# A helical minibinder for an Allobranchiibius anti-sigma factor antagonist

The starting design was a 78-residue minibinder that laid its second and third helices, and the loop between them, across a largely helical face of its target, an anti-sigma factor antagonist from Allobranchiibius. All structures and binding outcomes here were predicted by computer, not measured.

Target sequence: MQVSVLGSPETDPLVLNVQGDLDATTSPVLRAELARLMAARNARVVLDLRGVPFLDSTGLGVLVGRLRSIRLAGGDLVLVIDNERVLRNFAITGLNKVFQIFSSRDEALTTLG

Starting design: SFMDEYNKLRNRFIKVAEEVEDDEEFEEEAEEISEDLEELQLAIIKDPDADEEEVEELMSLIARLPMTIYARRQARRQ

Predicted complex (target, then binder):
Amino acid sequence: MQVSVLGSPETDPLVLNVQGDLDATTSPVLRAELARLMAARNARVVLDLRGVPFLDSTGLGVLVGRLRSIRLAGGDLVLVIDNERVLRNFAITGLNKVFQIFSSRDEALTTLG
Amino acid sequence: SFMDEYNKLRNRFIKVAEEVEDDEEFEEEAEEISEDLEELQLAIIKDPDADEEEVEELMSLIARLPMTIYARRQARRQ
Repeated sequence: MQVSVLGSPETDPLVLNVQGDLDATTSPVLRAELARLMAARNARVVLDLRGVPFLDSTGLGVLVGRLRSIRLAGGDLVLVIDNERVLRNFAITGLNKVFQIFSSRDEALTTLG
Repeated sequence: SFMDEYNKLRNRFIKVAEEVEDDEEFEEEAEEISEDLEELQLAIIKDPDADEEEVEELMSLIARLPMTIYARRQARRQ
């Protein structure tokens, strides 16, 4: 599992891409990378999860922790997901009502812009 | 505490899963518990005093319970 910056790390919003499973094994890495990349940076982040084929409750916990942190700082974190299996997990947990979720990066950038 | 509120909802679901035989009643109780979990999620997200590591752990637990509820609802529909 890897996290990368799409384009420049100075952009507003900051655009991040995640590739690989989000589970108990990978969650410590996800937490550390998101904390590092989002710390004292842009108040608006687009997290592209289209490269994530599997996401469990541990992965969801990390994402909510990041959402809470950025919202308390006055920003927001939005998601890009097109995988129906992953979208179903957000719907089951009610987190689709908590996060703004877009099916494409262009939609997310337009809405934040 | 948020953990106490979570445990109350978890224990409530265990009781519903063990005792409610009527499928319509089960669906109603499961939906109410899910709605209460969503409210708990929002309360945790908005609380500026919660420790970040505790929030992450608690949210992982809270996310798991709706997935368990969903699985039990699907099993009963078989």

On binder helix 2, Glu38 formed a salt bridge with target Lys97, and Ile45 lay against target Val64, Arg68 and Val98. The loop backbone hydrogen-bonded to that same arginine. On helix 3, binder Glu52 and Glu56 paired with target Arg66 and Arg31, while Pro66, Met67 and Tyr70 covered a patch formed by target Asn89, Ile92 and Thr93. Each design was made from, and compared with, the best one so far, called the parent.

## The two helices and their connecting loop

Following Leu42Arg + Met67Leu + Tyr70Phe, the binder was predicted to bind more tightly. Leu67 kept methionine's contacts and also reached target Ile92, where Phe70 rested as tyrosine had. Position 42 still only grazed target Val98, and binder Pro48 gained contact with target Leu72. A better nonpolar fit around Ile92 may have helped, although no mutation was tested alone. This design became the parent.

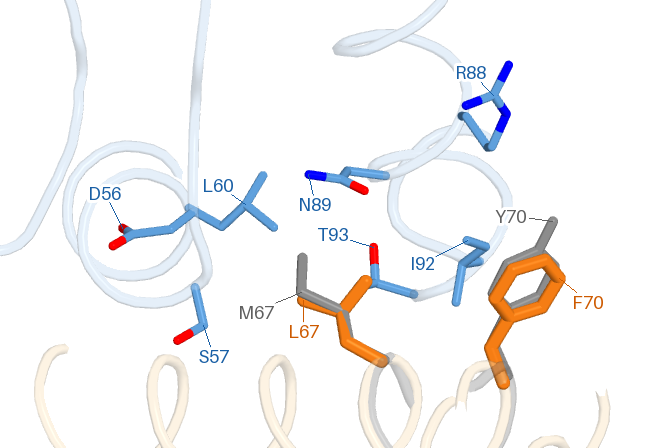
Met67Leu and Tyr70Phe near target Asn89, Ile92 and Thr93, with old side chains gray, new ones orange and target residues blue. Only one of the repeated predictions is pictured each time, with dashes for its possible hydrogen bonds; the description keeps to bonds found in a majority of the models.

When the binder took on Pro48Thr, the modelled result was a large loss of binding. Threonine only brushed target Leu72, and the contacts of binder Pro66 disappeared, as did the hydrogen bond from Glu52 to target Ser69. Proline restricts the backbone, so it may have held the loop in a shape that positioned helix 3. Pro48 was kept.

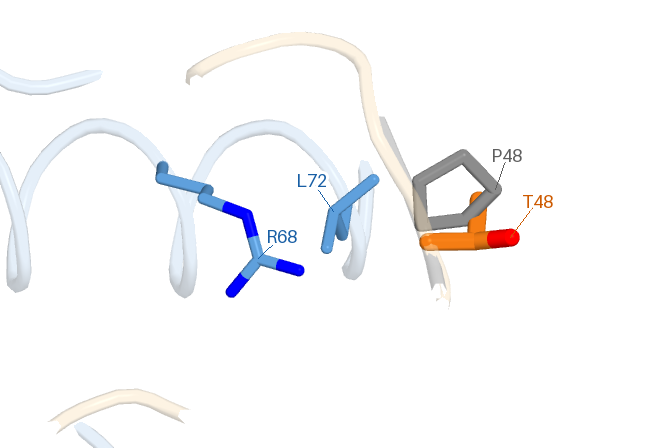
Pro48Thr beside target Arg68 and Leu72.

Glu38Gln was expected to leave affinity about the same. Glutamine stayed against target Gly94 but gave up the salt bridge to Lys97, and binder Gln41 lost its hydrogen bond to the backbone of target Thr93. The charge pair therefore appeared dispensable, as exposed salt bridges often are. The parent was retained.

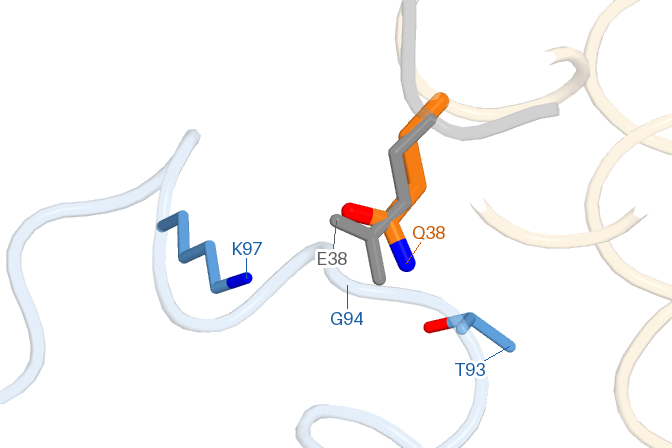
Glu38Gln near target Thr93, Gly94 and Lys97.

Once Ile45Ala was in the sequence, predicted affinity was far lower, and the design was dropped. The binder could no longer be placed reliably. Isoleucine had spanned target Val64, Arg68 and Val98, and alanine's single methyl group was probably too small to fill that space.

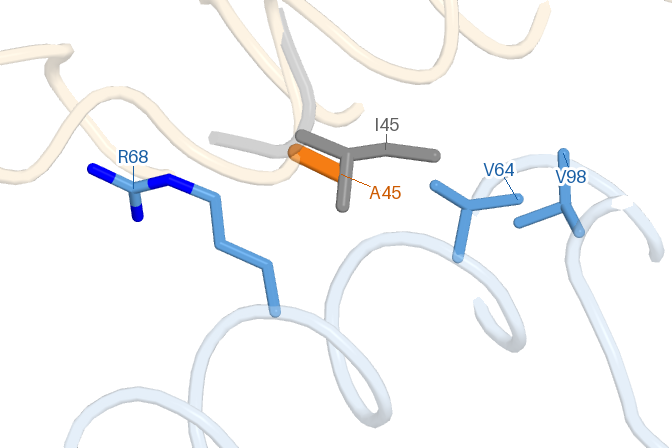
Ile45Ala with target Val64, Arg68 and Val98.

Pro48Leu + Val55Lys + Ala63Gly seemed to hurt predicted binding severely, and was discarded with no dependable bound structure. It removed the loop proline, put a charge where valine had touched target Arg68, and deleted the methyl group facing target Ser57 and Leu60. Glycine also tends to destabilize helices, so any of the three could have contributed.

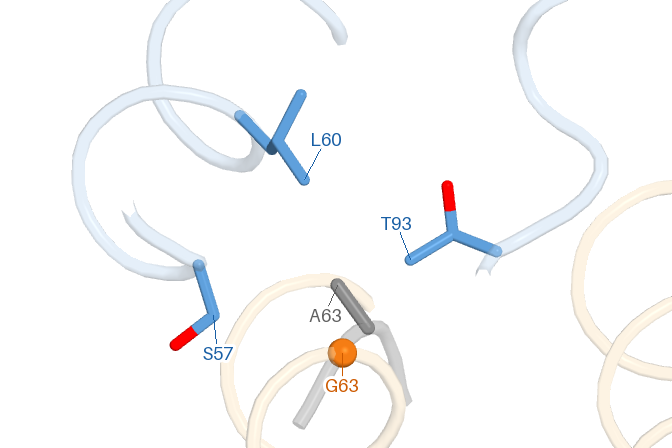
Ala63Gly near target Ser57, Leu60 and Thr93.

## Around target Ile92, Lys97 and Val64

Following Leu67Phe, the binder was predicted to bind less tightly. The ring touched target Ile92 but not Asn89 or Thr93, and binder Phe70 lost its own contact with Ile92. A rigid aromatic group may have crowded a site that leucine fitted, and leucine was kept.

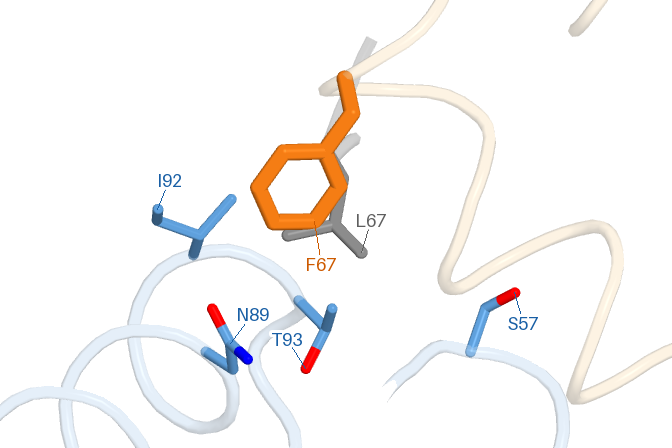
Leu67Phe among target Ser57, Asn89, Ile92 and Thr93.

Taking on Glu38Leu + Pro48Tyr + Leu67Arg brought a computed loss of binding. Leu38 touched target Lys97 without a salt bridge, Tyr48 stayed on target Leu72, and Arg67 exchanged leucine's packing for a hydrogen bond to target Asn89. Binder Arg42 and Ser60 also gained hydrogen bonds, but Ile45, Pro66 and Phe70 lost packing. The polar gains apparently fell short of the losses, and the parent stood.

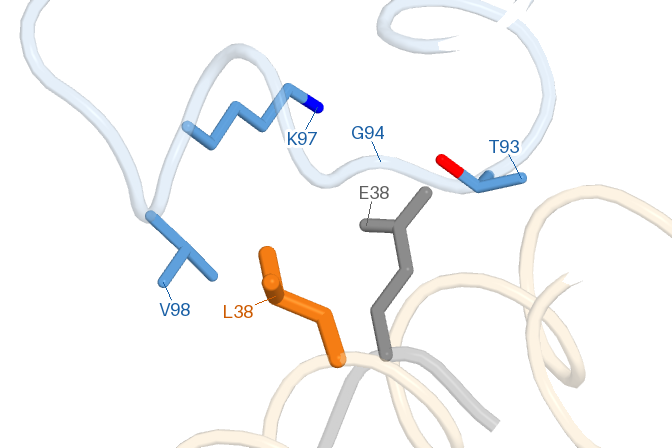
Glu38Leu near target Gly94, Lys97 and Val98.

Glu38His + Met59Tyr + Pro66Tyr was expected to lower affinity. His38 lacked the salt bridge, Tyr59 remained on target Val64, and Tyr66 touched target Thr93 but not Ile92. Binder Ile45 and Pro48 also lost contacts, suggesting that the added bulk shifted the binder. The cause could not be assigned to one mutation, and none was kept.

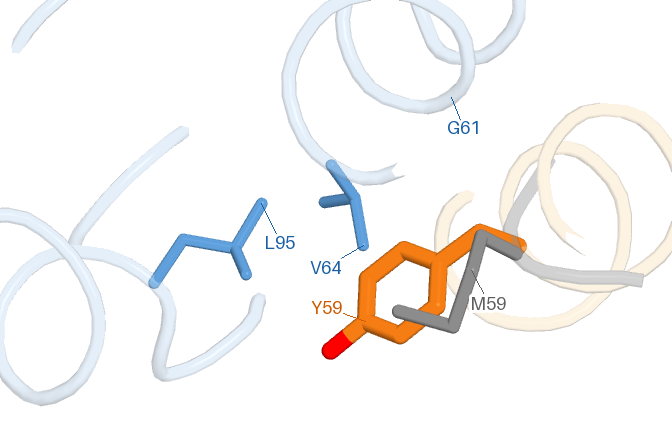
Met59Tyr near target Gly61, Val64 and Leu95.

With Glu38Asn + Glu56Ala + Leu67Ile in place, computed affinity was far lower, and the design was set aside without a trustworthy model of the complex. Neither salt bridge, to target Lys97 or Arg31, remained possible. Since Glu38Gln had been tolerated, the loss of Glu56 was a plausible cause, though the other mutations could not be excluded.

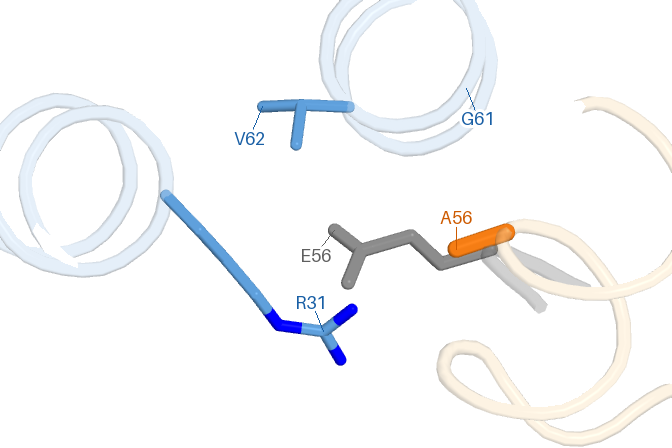
Glu56Ala opposite target Arg31, Gly61 and Val62.

## Around the target's arginines

Ile44Trp appeared to damage predicted binding badly and was rejected. No reliable bound arrangement emerged. Isoleucine had only skimmed target Arg68 in the parent, so its contacts did not explain the result; the large indole may have disturbed the binder where helix 2 approached the loop.

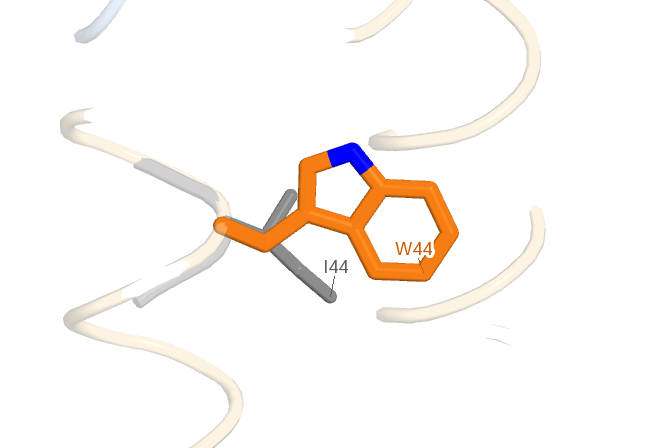
Ile44Trp, with no target residue near enough to be drawn.

Following Ile44Asp + Pro66Ser + Phe70Met, the binder was predicted to bind far less tightly. All three positions kept similar contacts, but binder Glu38 left target Gly94 and Lys97, and Gln41 lost its hydrogen bond. Aspartate, a poor helix former, may have unsettled helix 2, although its effect was not isolated. The parent was unchanged.

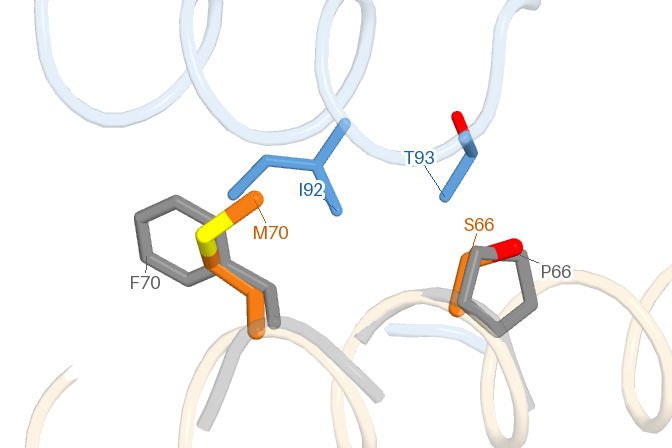
Pro66Ser and Phe70Met beside target Ile92 and Thr93.

When the binder took on Ala50Val, the modelled result was an improvement in binding. Position 50 still hydrogen-bonded to target Arg68 through its backbone, and the backbone of binder Ile45 now did so too. Binder Glu38 and Glu52 gained packing against target Lys97 and Gly65, respectively, while Pro48 left target Leu72. Valine added no contact itself, so it probably acted by adjusting the loop. This design became the parent.

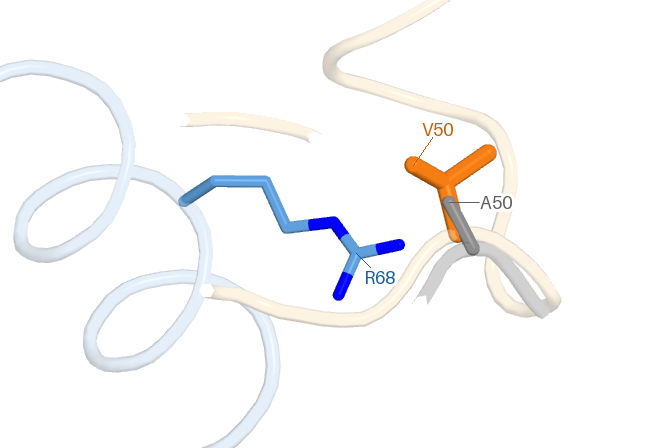
Ala50Val beside target Arg68.

Glu52Arg was expected to lower affinity sharply. Glutamate had formed a salt bridge with target Arg66 and a hydrogen bond with Ser69. Arginine made neither and brought a positive charge close to Arg66, while binder Val55 lost contact with target Val64 and Gly65. Repulsion was a likely cause, and Glu52 stayed.

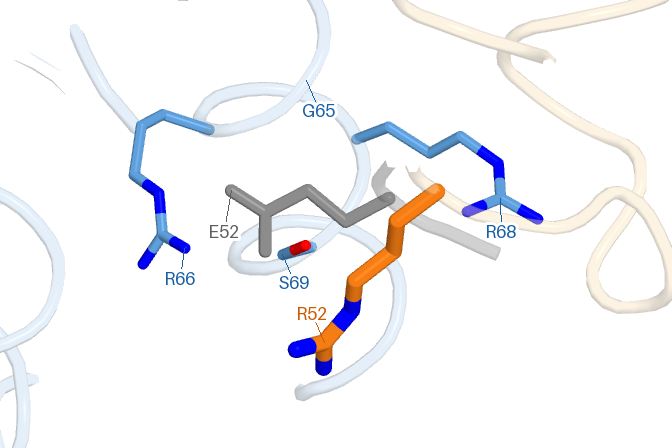
Glu52Arg near target Gly65, Arg66, Arg68 and Ser69.

Once Glu56Arg was introduced, predicted affinity was far lower, with no credible placement of the binder. Glutamate had lain against target Gly61 and Val62 while pairing with Arg31, so reversing its charge presumably turned attraction into repulsion. The mutation was discarded.

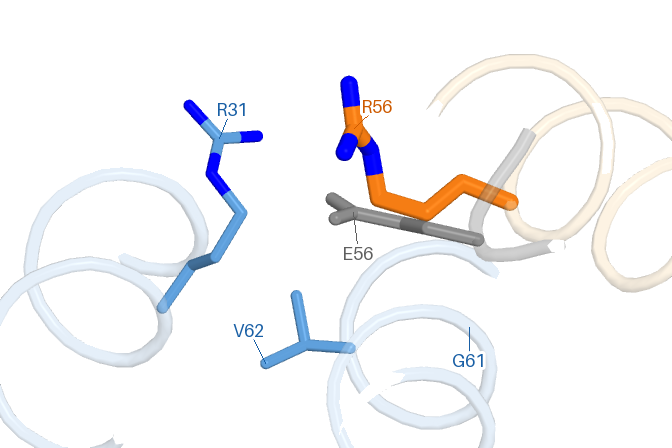
Glu56Arg with target Arg31, Gly61 and Val62.

## Helix 3 against target Ser57, Ile92 and Thr93

Leu67Gln seemed to hurt modelled binding and was not kept. Glutamine found no stable partner where leucine had touched target Asn89, Ile92 and Thr93, and the backbone bond from binder Ile45 to target Arg68 disappeared. Because the side chains are similar in size, the result suggested a need for nonpolar character.

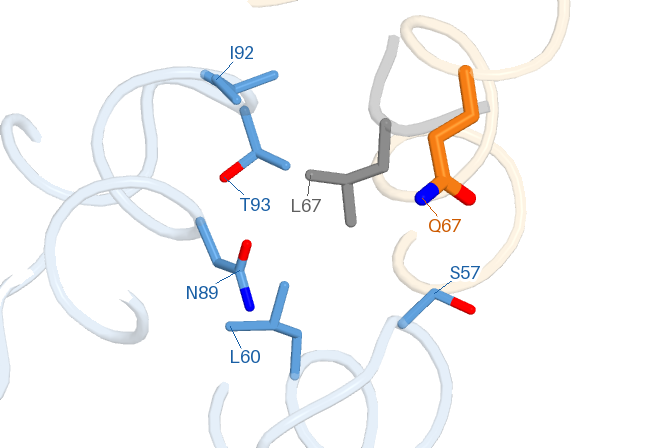
Leu67Gln near target Asn89, Ile92 and Thr93.

Following Leu67Tyr, the binder was computed to bind less tightly. Tyrosine hydrogen-bonded to target Asn89 and touched Ile92 but not Thr93, while binder Glu52 lost its hydrogen bond to target Ser69. As with phenylalanine, the ring appeared to fit less well than leucine, which was again retained.

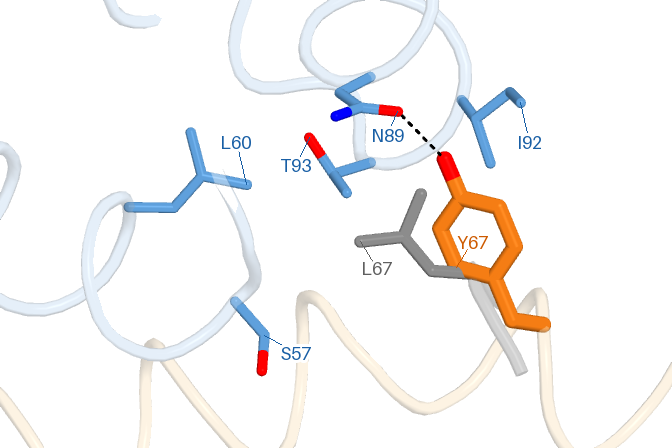
Leu67Tyr among target Ser57, Leu60, Asn89, Ile92 and Thr93.

Taking on Phe70Val produced a predicted loss of binding. Valine still reached target Ile92, but among other shifts binder Ala63 lost contact with target Leu60. The smaller, beta-branched residue probably buried less surface and suited the helix less well. Phe70 was kept.

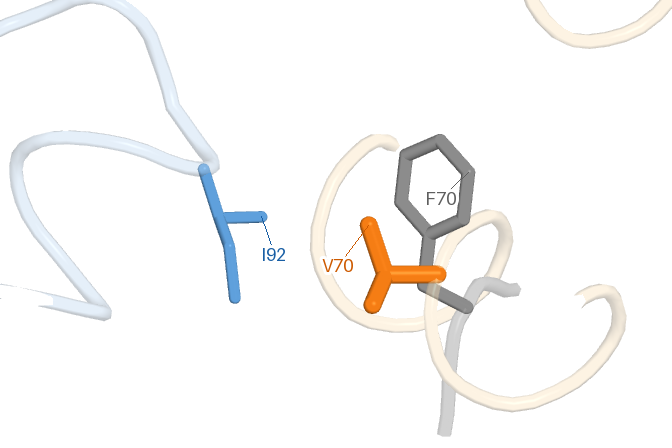
Phe70Val beside target Ile92.

Pro66Gln was expected to raise affinity. The contacts did not explain why: glutamine kept target Thr93 but lost Ile92, and binder Leu67 and Glu38 lost packing against target Asn89 and Lys97, respectively. Proline cannot donate a helical backbone hydrogen bond, so replacing it may have relieved strain in helix 3. Tyrosine and serine here had appeared in poorer designs, but alongside mutations that could have masked such a benefit. This design became the parent.

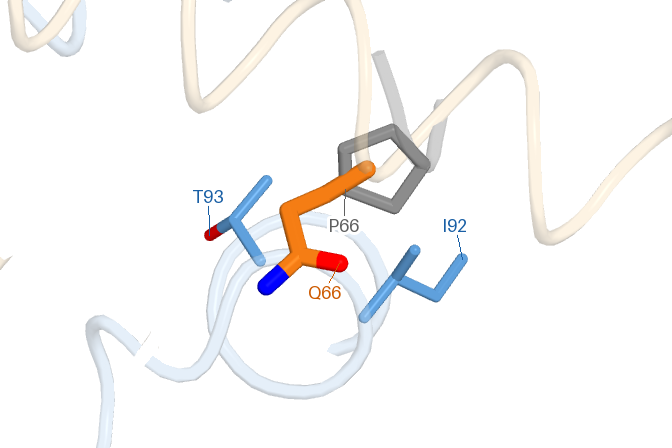
Pro66Gln near target Ile92 and Thr93.

Once Ser60Ala was in the sequence, predicted affinity was essentially unchanged. Serine's hydrogen bond to the backbone of target Ser57 gave way to glancing contact with target Ser57, Thr58 and Gly61. The bond apparently contributed little, perhaps because water could replace it. The parent was retained.

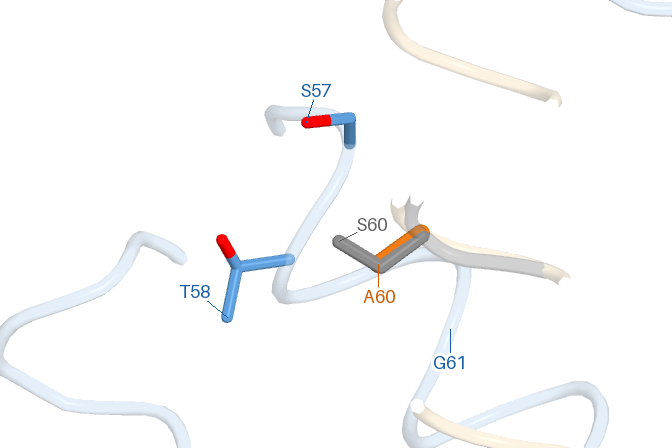
Ser60Ala near target Ser57, Thr58 and Gly61.

## The interface as a whole

The best design carried Leu42Arg + Ala50Val + Pro66Gln + Met67Leu + Tyr70Phe. It was predicted to bind far better than the starting design, and its interface was modelled with confidence.

Final design: SFMDEYNKLRNRFIKVAEEVEDDEEFEEEAEEISEDLEELQRAIIKDPDVDEEEVEELMSLIARLQLTIFARRQARRQ

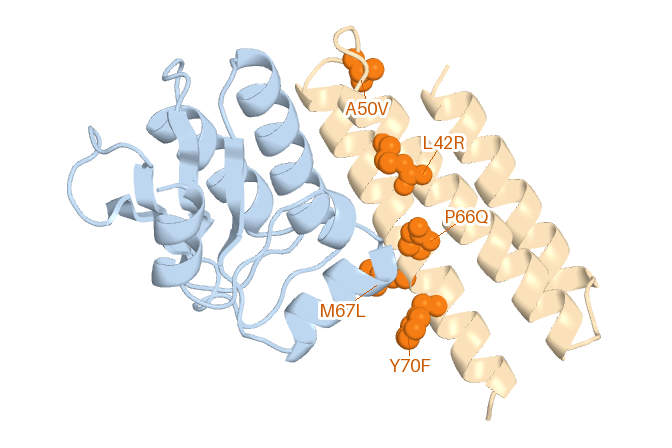
The final complex, with the target pale blue, the binder pale orange and side chains that differ from the start as orange spheres.

The predictions favored a binder with acidic residues at positions 52 and 56, facing target Arg66 and Arg31, and a substantial aliphatic side chain at 45, against target Val64 and Val98. Over target Ile92 and Thr93, they preferred leucine at 67, phenylalanine at 70 and glutamine rather than proline at 66. The loop fared best with Pro48 and Val50, offering its backbone to target Arg68, and with the nearby Ile44 left in place. The charge at binder position 38 and the hydroxyl at 60 seemed optional.

The predictions argued against positive charge at 52 or 56, smaller side chains at 45 or 70, tryptophan at 44, and aromatic or polar residues at 67, even those that gained a hydrogen bond.